The target was DNA topoisomerase III from Bacillota (bacteria and conjugative plasmid), possibly a single domain of it.

Target sequence: MFQTERVVIGKCPRCGESVYEGKKNYYCGNRACQFVMWKNDRFFEERGKAFTPKIAAALLKDGKAKVKGLRSMKTGKTYDGTVLLADTGGKYVNYRVEQRGKN

Starting antibody Fv, numbered sequentially along each chain: VH: EVQLVESGGGLVQPGGSLRLSCAASGFTSSIKFMHWVRQAPGKGLEWVASIFLNTGRSSYADSVKGRFTISADTSKNTAYLQMNSLRAEDTAVYYCARLGYDSGFTILGFAYWGQGTLVTVSS VL: DIQMTQSPSSLSASVGDRVTITCRASQSIYNELAWYQQKPGKAPKLLIYSASTLQSGVPSRFSGSRSGTDFTLTISSLQPEDFATYYCQQFDTLPLTFGQGTKVEIK

The two are predicted to dock like this:
Amino acid sequence: MFQTERVVIGKCPRCGESVYEGKKNYYCGNRACQFVMWKNDRFFEERGKAFTPKIAAALLKDGKAKVKGLRSMKTGKTYDGTVLLADTGGKYVNYRVEQRGKN
Amino acid sequence: EVQLVESGGGLVQPGGSLRLSCAASGFTSSIKFMHWVRQAPGKGLEWVASIFLNTGRSSYADSVKGRFTISADTSKNTAYLQMNSLRAEDTAVYYCARLGYDSGFTILGFAYWGQGTLVTVSS
Amino acid sequence: DIQMTQSPSSLSASVGDRVTITCRASQSIYNELAWYQQKPGKAPKLLIYSASTLQSGVPSRFSGSRSGTDFTLTISSLQPEDFATYYCQQFDTLPLTFGQGTKVEIK
Repeated sequence: MFQTERVVIGKCPRCGESVYEGKKNYYCGNRACQFVMWKNDRFFEERGKAFTPKIAAALLKDGKAKVKGLRSMKTGKTYDGTVLLADTGGKYVNYRVEQRGKN
Repeated sequence: EVQLVESGGGLVQPGGSLRLSCAASGFTSSIKFMHWVRQAPGKGLEWVASIFLNTGRSSYADSVKGRFTISADTSKNTAYLQMNSLRAEDTAVYYCARLGYDSGFTILGFAYWGQGTLVTVSS
Repeated sequence: DIQMTQSPSSLSASVGDRVTITCRASQSIYNELAWYQQKPGKAPKLLIYSASTLQSGVPSRFSGSRSGTDFTLTISSLQPEDFATYYCQQFDTLPLTFGQGTKVEIK
């Protein structure tokens, strides 16, 4: 049995419909939703990390992903961290690294 | 006409509970993202919580985590804020708010606000 | 968390004056900033989103601009109905955060 051309990587956190892997992004199939995660997003590029389908799927499933080899923007050294999905509802989906020792 | 109407505010003792409601009407597209924003008397605005109605995915300010629960009933176009273990610093007018839309894009700005409902936490 | 620092906390001005309110973000938020007007006893009203885009129905005397992490709301010719408190807010990440507000009083 052959699958369709589009690869499903998870469920949209905004509307619950399927998220597909595109050439340059991960996008919700519901165009009224307009949820999209760009593979070249500044968060991952600034930290020297490829935004792979595995990371995207974890973010969609769990709202977070354990990610190895992030580059610190302050020191330039690599570290492992938990990346959180920080969706403010706009055109671009945002991300943050889970903080330690914050009040 | 687009309307957001809050209800459920009142006077409550510290440690008590209240449930706020935000009823939405007049939206032609599905309600996707609802927010609670509060304002203490004479103070500024503070984001409290958000929910995506279709999935129930929610987020909270650190000041309310573990005490407040945001929820929704999509069949009634209503969001709720269950507030437990209330403290004096939770005294505020509570607004519900929704992002606007421009040519099919979600704008990053609260274009729709309710009138607010007052919660007073005092002995 | 991203802190939004507004200045001044208050100002008094005459009808016709040019009024400038500034907001500084503690880190880059790109253009993901909104400005609100709030009158006593009322909910906030969206004036500007995306740092410089005027919301529908807002008079053209209002404008917004960005220089790095510094954002400015300008009222080119203050009118009596512009007496209010103004807030900036960032939409770059969670938690969403507001400036502390600027109260504009008409002389």

All structures and binding effects here were computed, and none has been tested by experiment.

## Round 1

The D to V mutation at light position 92 was predicted to spare affinity for the target. In CDR-L3, D92 had formed a salt bridge with target R42 and a hydrogen bond from its backbone to target N94. Valine made neither and only grazed target T88, Y92 and N94. Light Y30 also lost its hydrogen bond to target R42, while heavy R57 gained one to the backbone of target L60. The R42 contacts therefore seemed dispensable, or were offset. The starting design remained the running best.

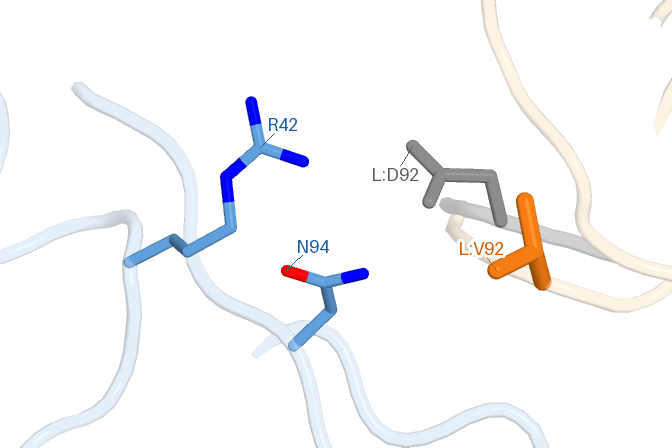
D to V at light position 92 near target R42 and N94, with the old side chain in gray, the new one in orange and target residues in blue. In every panel, a dashed line is a polar contact in that particular model; only those that persist from model to model count as bonds in the text.

## Round 2

Evaluated F to G at heavy position 33 together with T to L at light position 93. This binder was predicted to bind more weakly than the running best. Heavy F33, in CDR-H1, had rested against target T88 and G89, while light T93 had only brushed target A86, T88 and N94. The variant could not be placed reliably on the target. Glycine may have left a gap at the interface, but the two mutations could not be judged separately. Neither was kept.

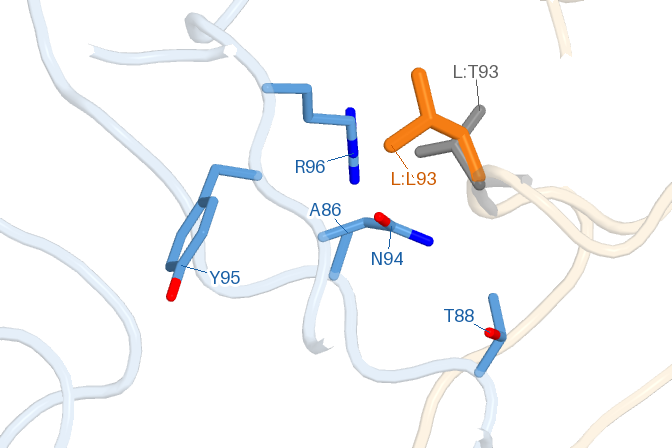
T to L at light position 93, laid onto the earlier pose beside target A86, T88, N94, Y95 and R96.

## Round 3

With F to L at heavy position 105 and L to Y at heavy position 108, the modeled association with the target seemed to improve. Both sit in CDR-H3. Position 105 barely reached target Q34 before or after. The larger tyrosine at 108 kept the contact with target G90 and extended to target K91, and the backbone of heavy T106 gained a hydrogen bond to target Q34. The added contact may have helped, though neither mutation was isolated. The pair became the running best.

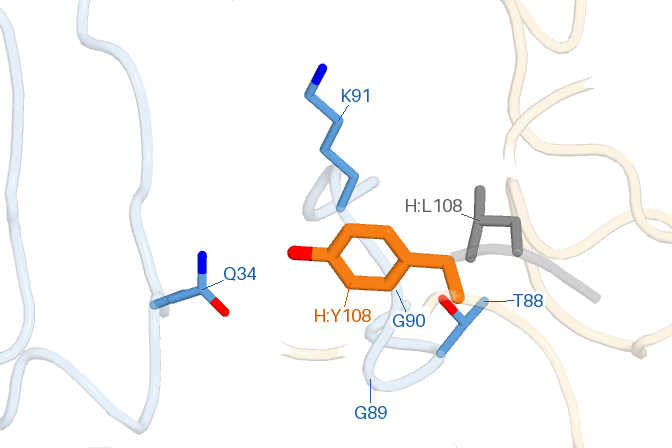
L to Y at heavy position 108, with target Q34 and T88 through K91.

## Round 4

Tried L to D at light position 94; binding to the target dropped sharply, per model. This CDR-L3 leucine had packed against target D87 and T88, and the variant had no dependable pose. Aspartate probably both removed nonpolar packing and placed a negative charge beside target D87. The leucine stayed.

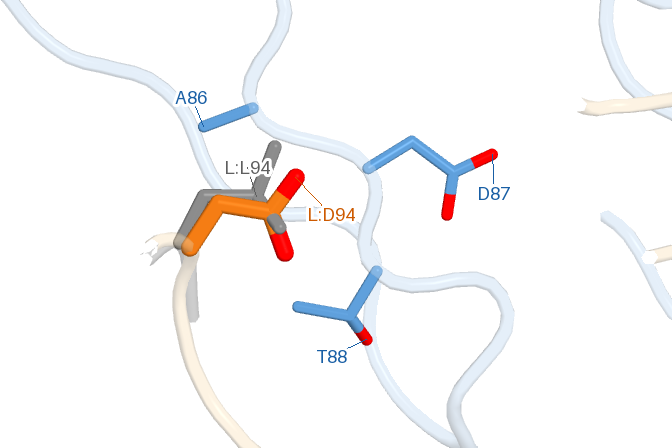
L to D at light position 94, laid onto the earlier pose beside target A86, D87 and T88.

## Round 5

The mutations F to W at heavy position 33 and L to R at light position 94 were predicted to compromise affinity severely. Heavy F33 had been lying against target R14 and G89, and light L94 against target D87 and T88. No convincing complex emerged. Arginine might have paired with target D87, but any such benefit did not rescue the variant. Either larger side chain could have crowded this loop, and both were discarded.

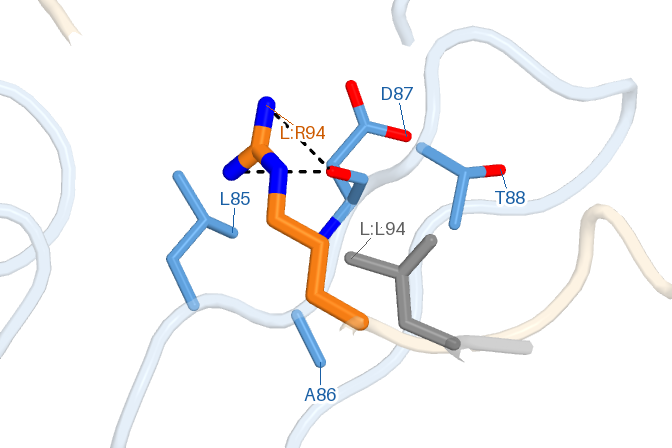
L to R at light position 94, with target L85 through T88.

## Round 6

Evaluated F to D at heavy position 33. This binder was expected to bind far more weakly than the running best. The phenyl ring that had covered target R14 and G89 was gone, and the binding mode became uncertain. Although target R14 is positive, a short, charged side chain may have been too costly to bury here, especially near target D87. The mutation was dropped.

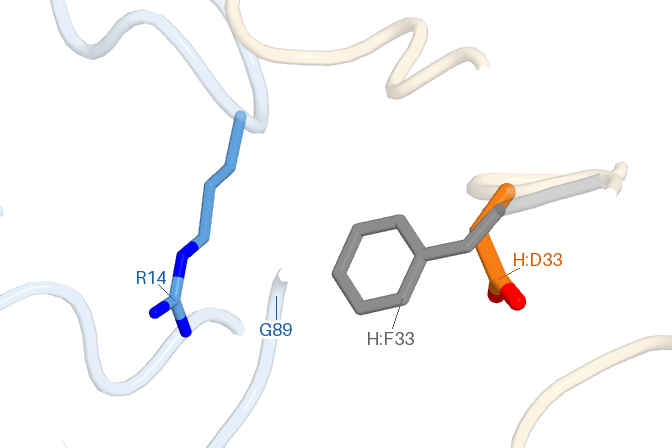
F to D at heavy position 33, laid onto the earlier pose beside target R14 and G89.

## Round 7

With Y to F at heavy position 101 and Y to L at heavy position 108, the predicted association seemed to improve greatly. Heavy Y101 had only skimmed target A32, and phenylalanine made no consistent contact. Position 108, back to its original leucine, kept target G90 but released K91. Heavy F52 lost its packing on target G89, and heavy T106 its hydrogen bond to target Q34.

These losses did not explain the gain, although they suggested that the contacts added in round 3 had not been essential. Both mutations entered the running best.

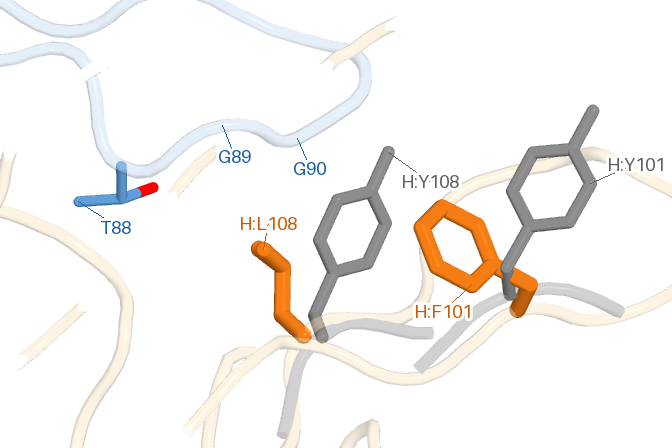
Y to L at heavy position 108 and Y to F at heavy position 101, with the old binder laid onto the new pose beside target T88, G89 and G90.

## Round 8

Tried F to Q at heavy position 33; binding to the target rose, per model. Phenylalanine had been packing on target T88 and G89, whereas glutamine formed a hydrogen bond to the T88 backbone. A neutral amide with some reach plausibly suited this exposed backbone better than a ring or the shorter, charged aspartate.

The surrounding contacts shifted too. Heavy F52 and F101 settled against target G89, and heavy D62 formed a salt bridge with target R96. Heavy I31 left target C33, heavy L108 left target G90, and the backbone of light F91 lost its hydrogen bond to target T88. This variant became the running best.

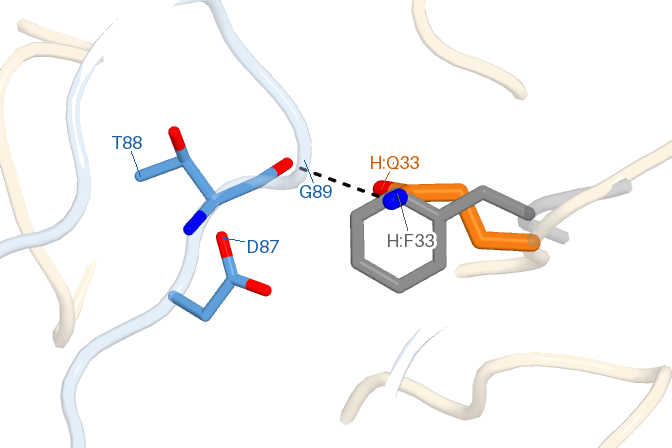
F to Q at heavy position 33, with target D87, T88 and G89.

## Round 9

The N to K mutation at heavy position 54 was predicted to boost affinity for the target. This CDR-H2 asparagine had made only glancing contact with target R14 and C15. Lysine packed against C15, and neighboring heavy T55 gained packing on target R14. No new salt bridge appeared, so the benefit may have come from lysine's long hydrocarbon stem more than its charge. K54 was carried forward.

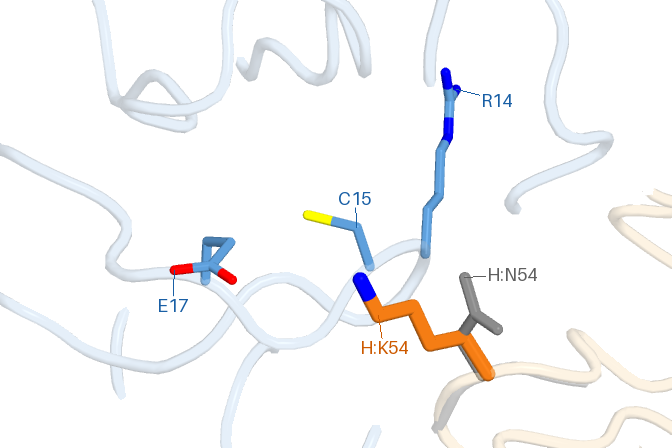
N to K at heavy position 54, with target R14, C15 and E17.

## Round 10

Evaluated D to T at light position 92. This binder was predicted to bind about as strongly as the running best. Both residues hydrogen-bonded to target N94 through their own backbone, which needs no particular side chain. As with valine, losing the negative charge appeared to cost little. The running best kept D92.

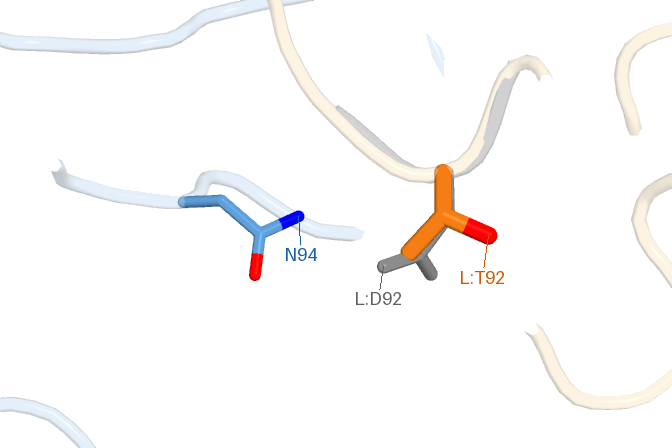
D to T at light position 92, with target N94.

## Round 11

With F to T at heavy position 52, the computed association seemed to deteriorate badly. The CDR-H2 ring had spanned target R14, D87 and G89, linking two loops of the target. With threonine, the binder found no well-defined placement, probably because so small a side chain could not fill that space. F52 was retained.

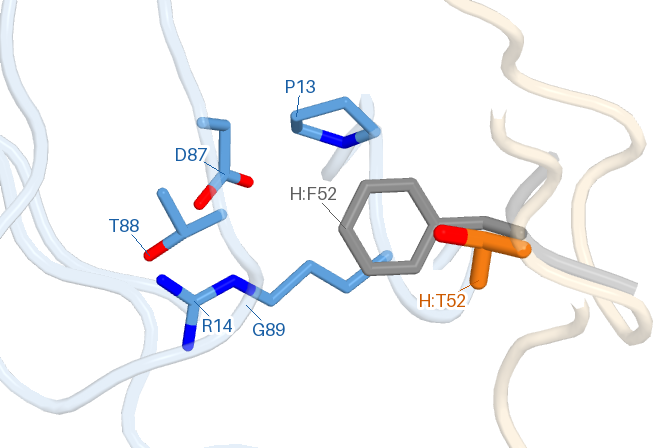
F to T at heavy position 52, laid onto the earlier pose beside target P13, R14 and D87 through G89.

## Round 12

Tried L to P at heavy position 105 with Y to W at light position 30; binding to the target dropped, per model. In the running best, heavy L105 now packed on target Q34, G90 and K91 and shared a backbone-to-backbone hydrogen bond with K91. Proline, which restricts the backbone and lacks an amide hydrogen, held none of these. Heavy F101 also left target G89 and G90, and heavy S103 lost its backbone hydrogen bond to target Q34.

In CDR-L1, W30 packed on target R42, where tyrosine had made no lasting contact. Disruption of CDR-H3 seemed the likelier cause of the drop, though the pair left that unproven. Neither mutation was adopted.

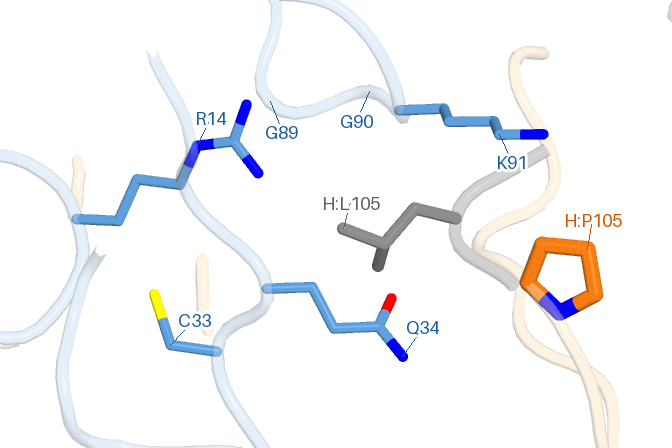
L to P at heavy position 105, with target R14, C33, Q34 and G89 through K91.

## Round 13

The F to M mutation at heavy position 52 was predicted to compromise affinity heavily. Methionine still packed on target R14 but no longer on D87 or G89. Heavy Q33 lost its hydrogen bond to target T88, and heavy F101 came off target G89 and G90. New contacts from heavy L108 to target G90, and from light F91 and L96 to target T88, did not compensate. Taken with threonine, this suggested that the site needed a broad, flat ring and that hydrophobicity alone was insufficient. F52 again stayed.

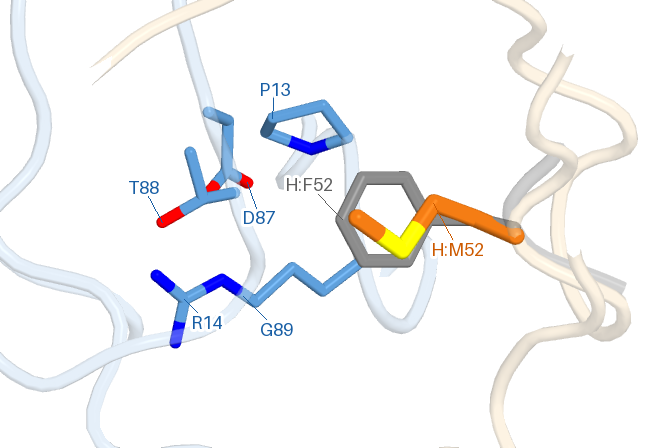
F to M at heavy position 52, with target P13, R14 and D87 through G89.

## Round 14

Evaluated S to N at heavy position 103 together with L to M at heavy position 105. This binder was expected to bind more weakly than the running best. Asparagine lost the hydrogen bond between the S103 backbone and target Q34. Methionine merely grazed Q34, giving up leucine's packing and its backbone bond to target K91. Heavy F101 and I107 also lost their hold on the target's G89–G90 stretch.

Hydrogen bonds appeared from heavy K32, light F91 and light D92 to target A32, T88 and N94, respectively, but apparently could not offset the looser CDR-H3. The loss could not be assigned to either mutation, and both were set aside.

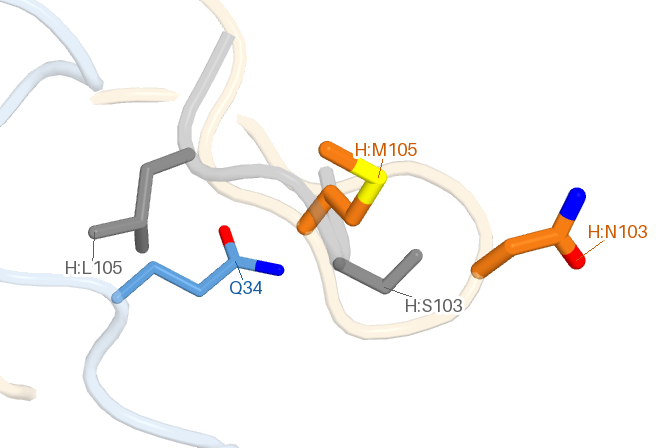
L to M at heavy position 105 and S to N at heavy position 103, with the old binder laid onto the new pose beside target Q34.

## Round 15

With I to L at heavy position 107, the modeled association seemed to deteriorate. Isoleucine had packed on target G90, while leucine made no stable contact. Heavy F101 again left target G89 and G90, and heavy T55 left target R14. Heavy L108 took up G90, and heavy K32 and light Y30 gained hydrogen bonds to target A32 and R42. Since the two isomers differ only in branching, shape probably mattered here. I107 was kept.

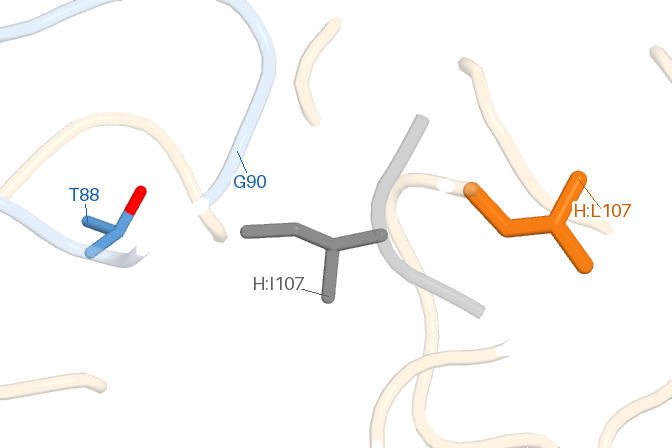
I to L at heavy position 107, with target T88 and G90.

## Round 16

Tried T to N at light position 93; binding to the target held steady, per model. Asparagine preserved the packing on target N94 and added a hydrogen bond to the backbone of target Y95, while light Y30 gained one to target R42. These bonds brought no evident benefit, perhaps because they only replaced bonds to water. The running best was unchanged.

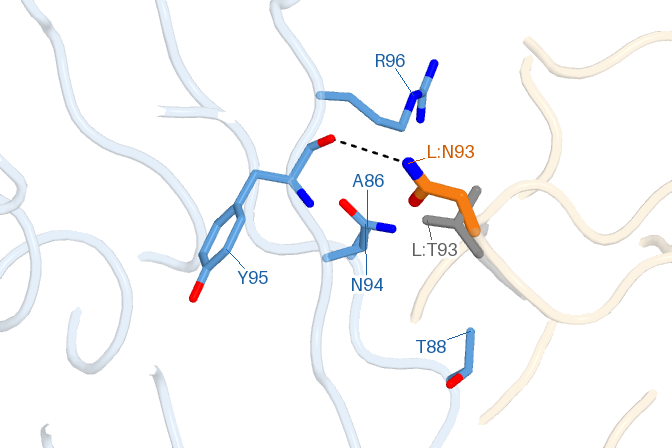
T to N at light position 93, with target A86, T88, N94, Y95 and R96.

## Round 17

The L to D mutation at heavy position 105 was predicted to compromise affinity for the target. Aspartate scarcely touched target Q34 and lost the packing on target G90 and K91, along with the backbone bond to K91. No salt bridge replaced them. Heavy F101 and S103 also lost their contacts with the target, although heavy L108 reached G90. This resembled the proline and methionine variants, suggesting that leucine helped seat the whole loop. L105 was retained.

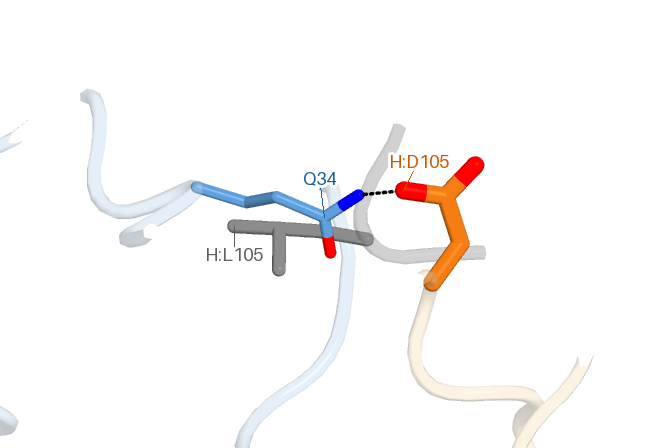
L to D at heavy position 105, with the old binder laid onto the new pose beside target Q34.

## Final design

The best design overall came from round 9. It had a confidently modeled interface and was predicted to bind far more strongly than the start. Its heavy chain carried F to Q at position 33, N to K at position 54, Y to F at position 101 and F to L at position 105. The light chain was unchanged.

Final sequence: VH: EVQLVESGGGLVQPGGSLRLSCAASGFTSSIKQMHWVRQAPGKGLEWVASIFLKTGRSSYADSVKGRFTISADTSKNTAYLQMNSLRAEDTAVYYCARLGFDSGLTILGFAYWGQGTLVTVSS VL: DIQMTQSPSSLSASVGDRVTITCRASQSIYNELAWYQQKPGKAPKLLIYSASTLQSGVPSRFSGSRSGTDFTLTISSLQPEDFATYYCQQFDTLPLTFGQGTKVEIK

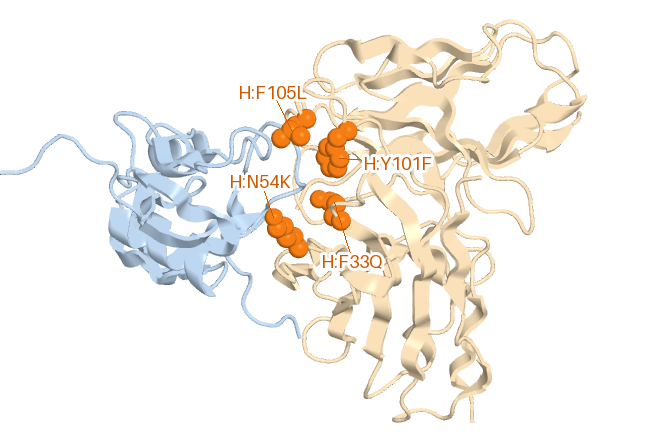
The whole final complex, with the target in pale blue, the binder in pale orange and side chains that differ from the start as orange spheres.

## What the target wanted

The predictions favored a close fit around the target's D87–K91 loop, whose glycines leave the backbone accessible. Heavy position 33 did best with a neutral glutamine bonding to the T88 backbone, and light position 94 with leucine against target A86 through T88. Heavy position 52 favored an aromatic ring bridging this loop and target R14. Beside it, heavy K54, T55 and R57 covered target P13 through C15, with the longer side chain preferred at 54.

In CDR-H3, the models favored hydrophobic side chains of particular shapes: heavy F101 on target G89 and G90, heavy L105 on target Q34, G90 and K91, and heavy I107 on target G90. Every variant that lost the F101 contacts was predicted to bind more weakly.

Light positions 92 and 93 were more tolerant, and contacts with target R42 brought no clear predicted gain. Target R96 formed salt bridges with heavy D62 and light D1 and lay near the like-charged heavy K65, but none of these positions was varied. The predictions argued against aspartate at heavy 33, heavy 105 or light 94, against removing the ring at heavy 52, and against even conservative changes that unseated CDR-H3.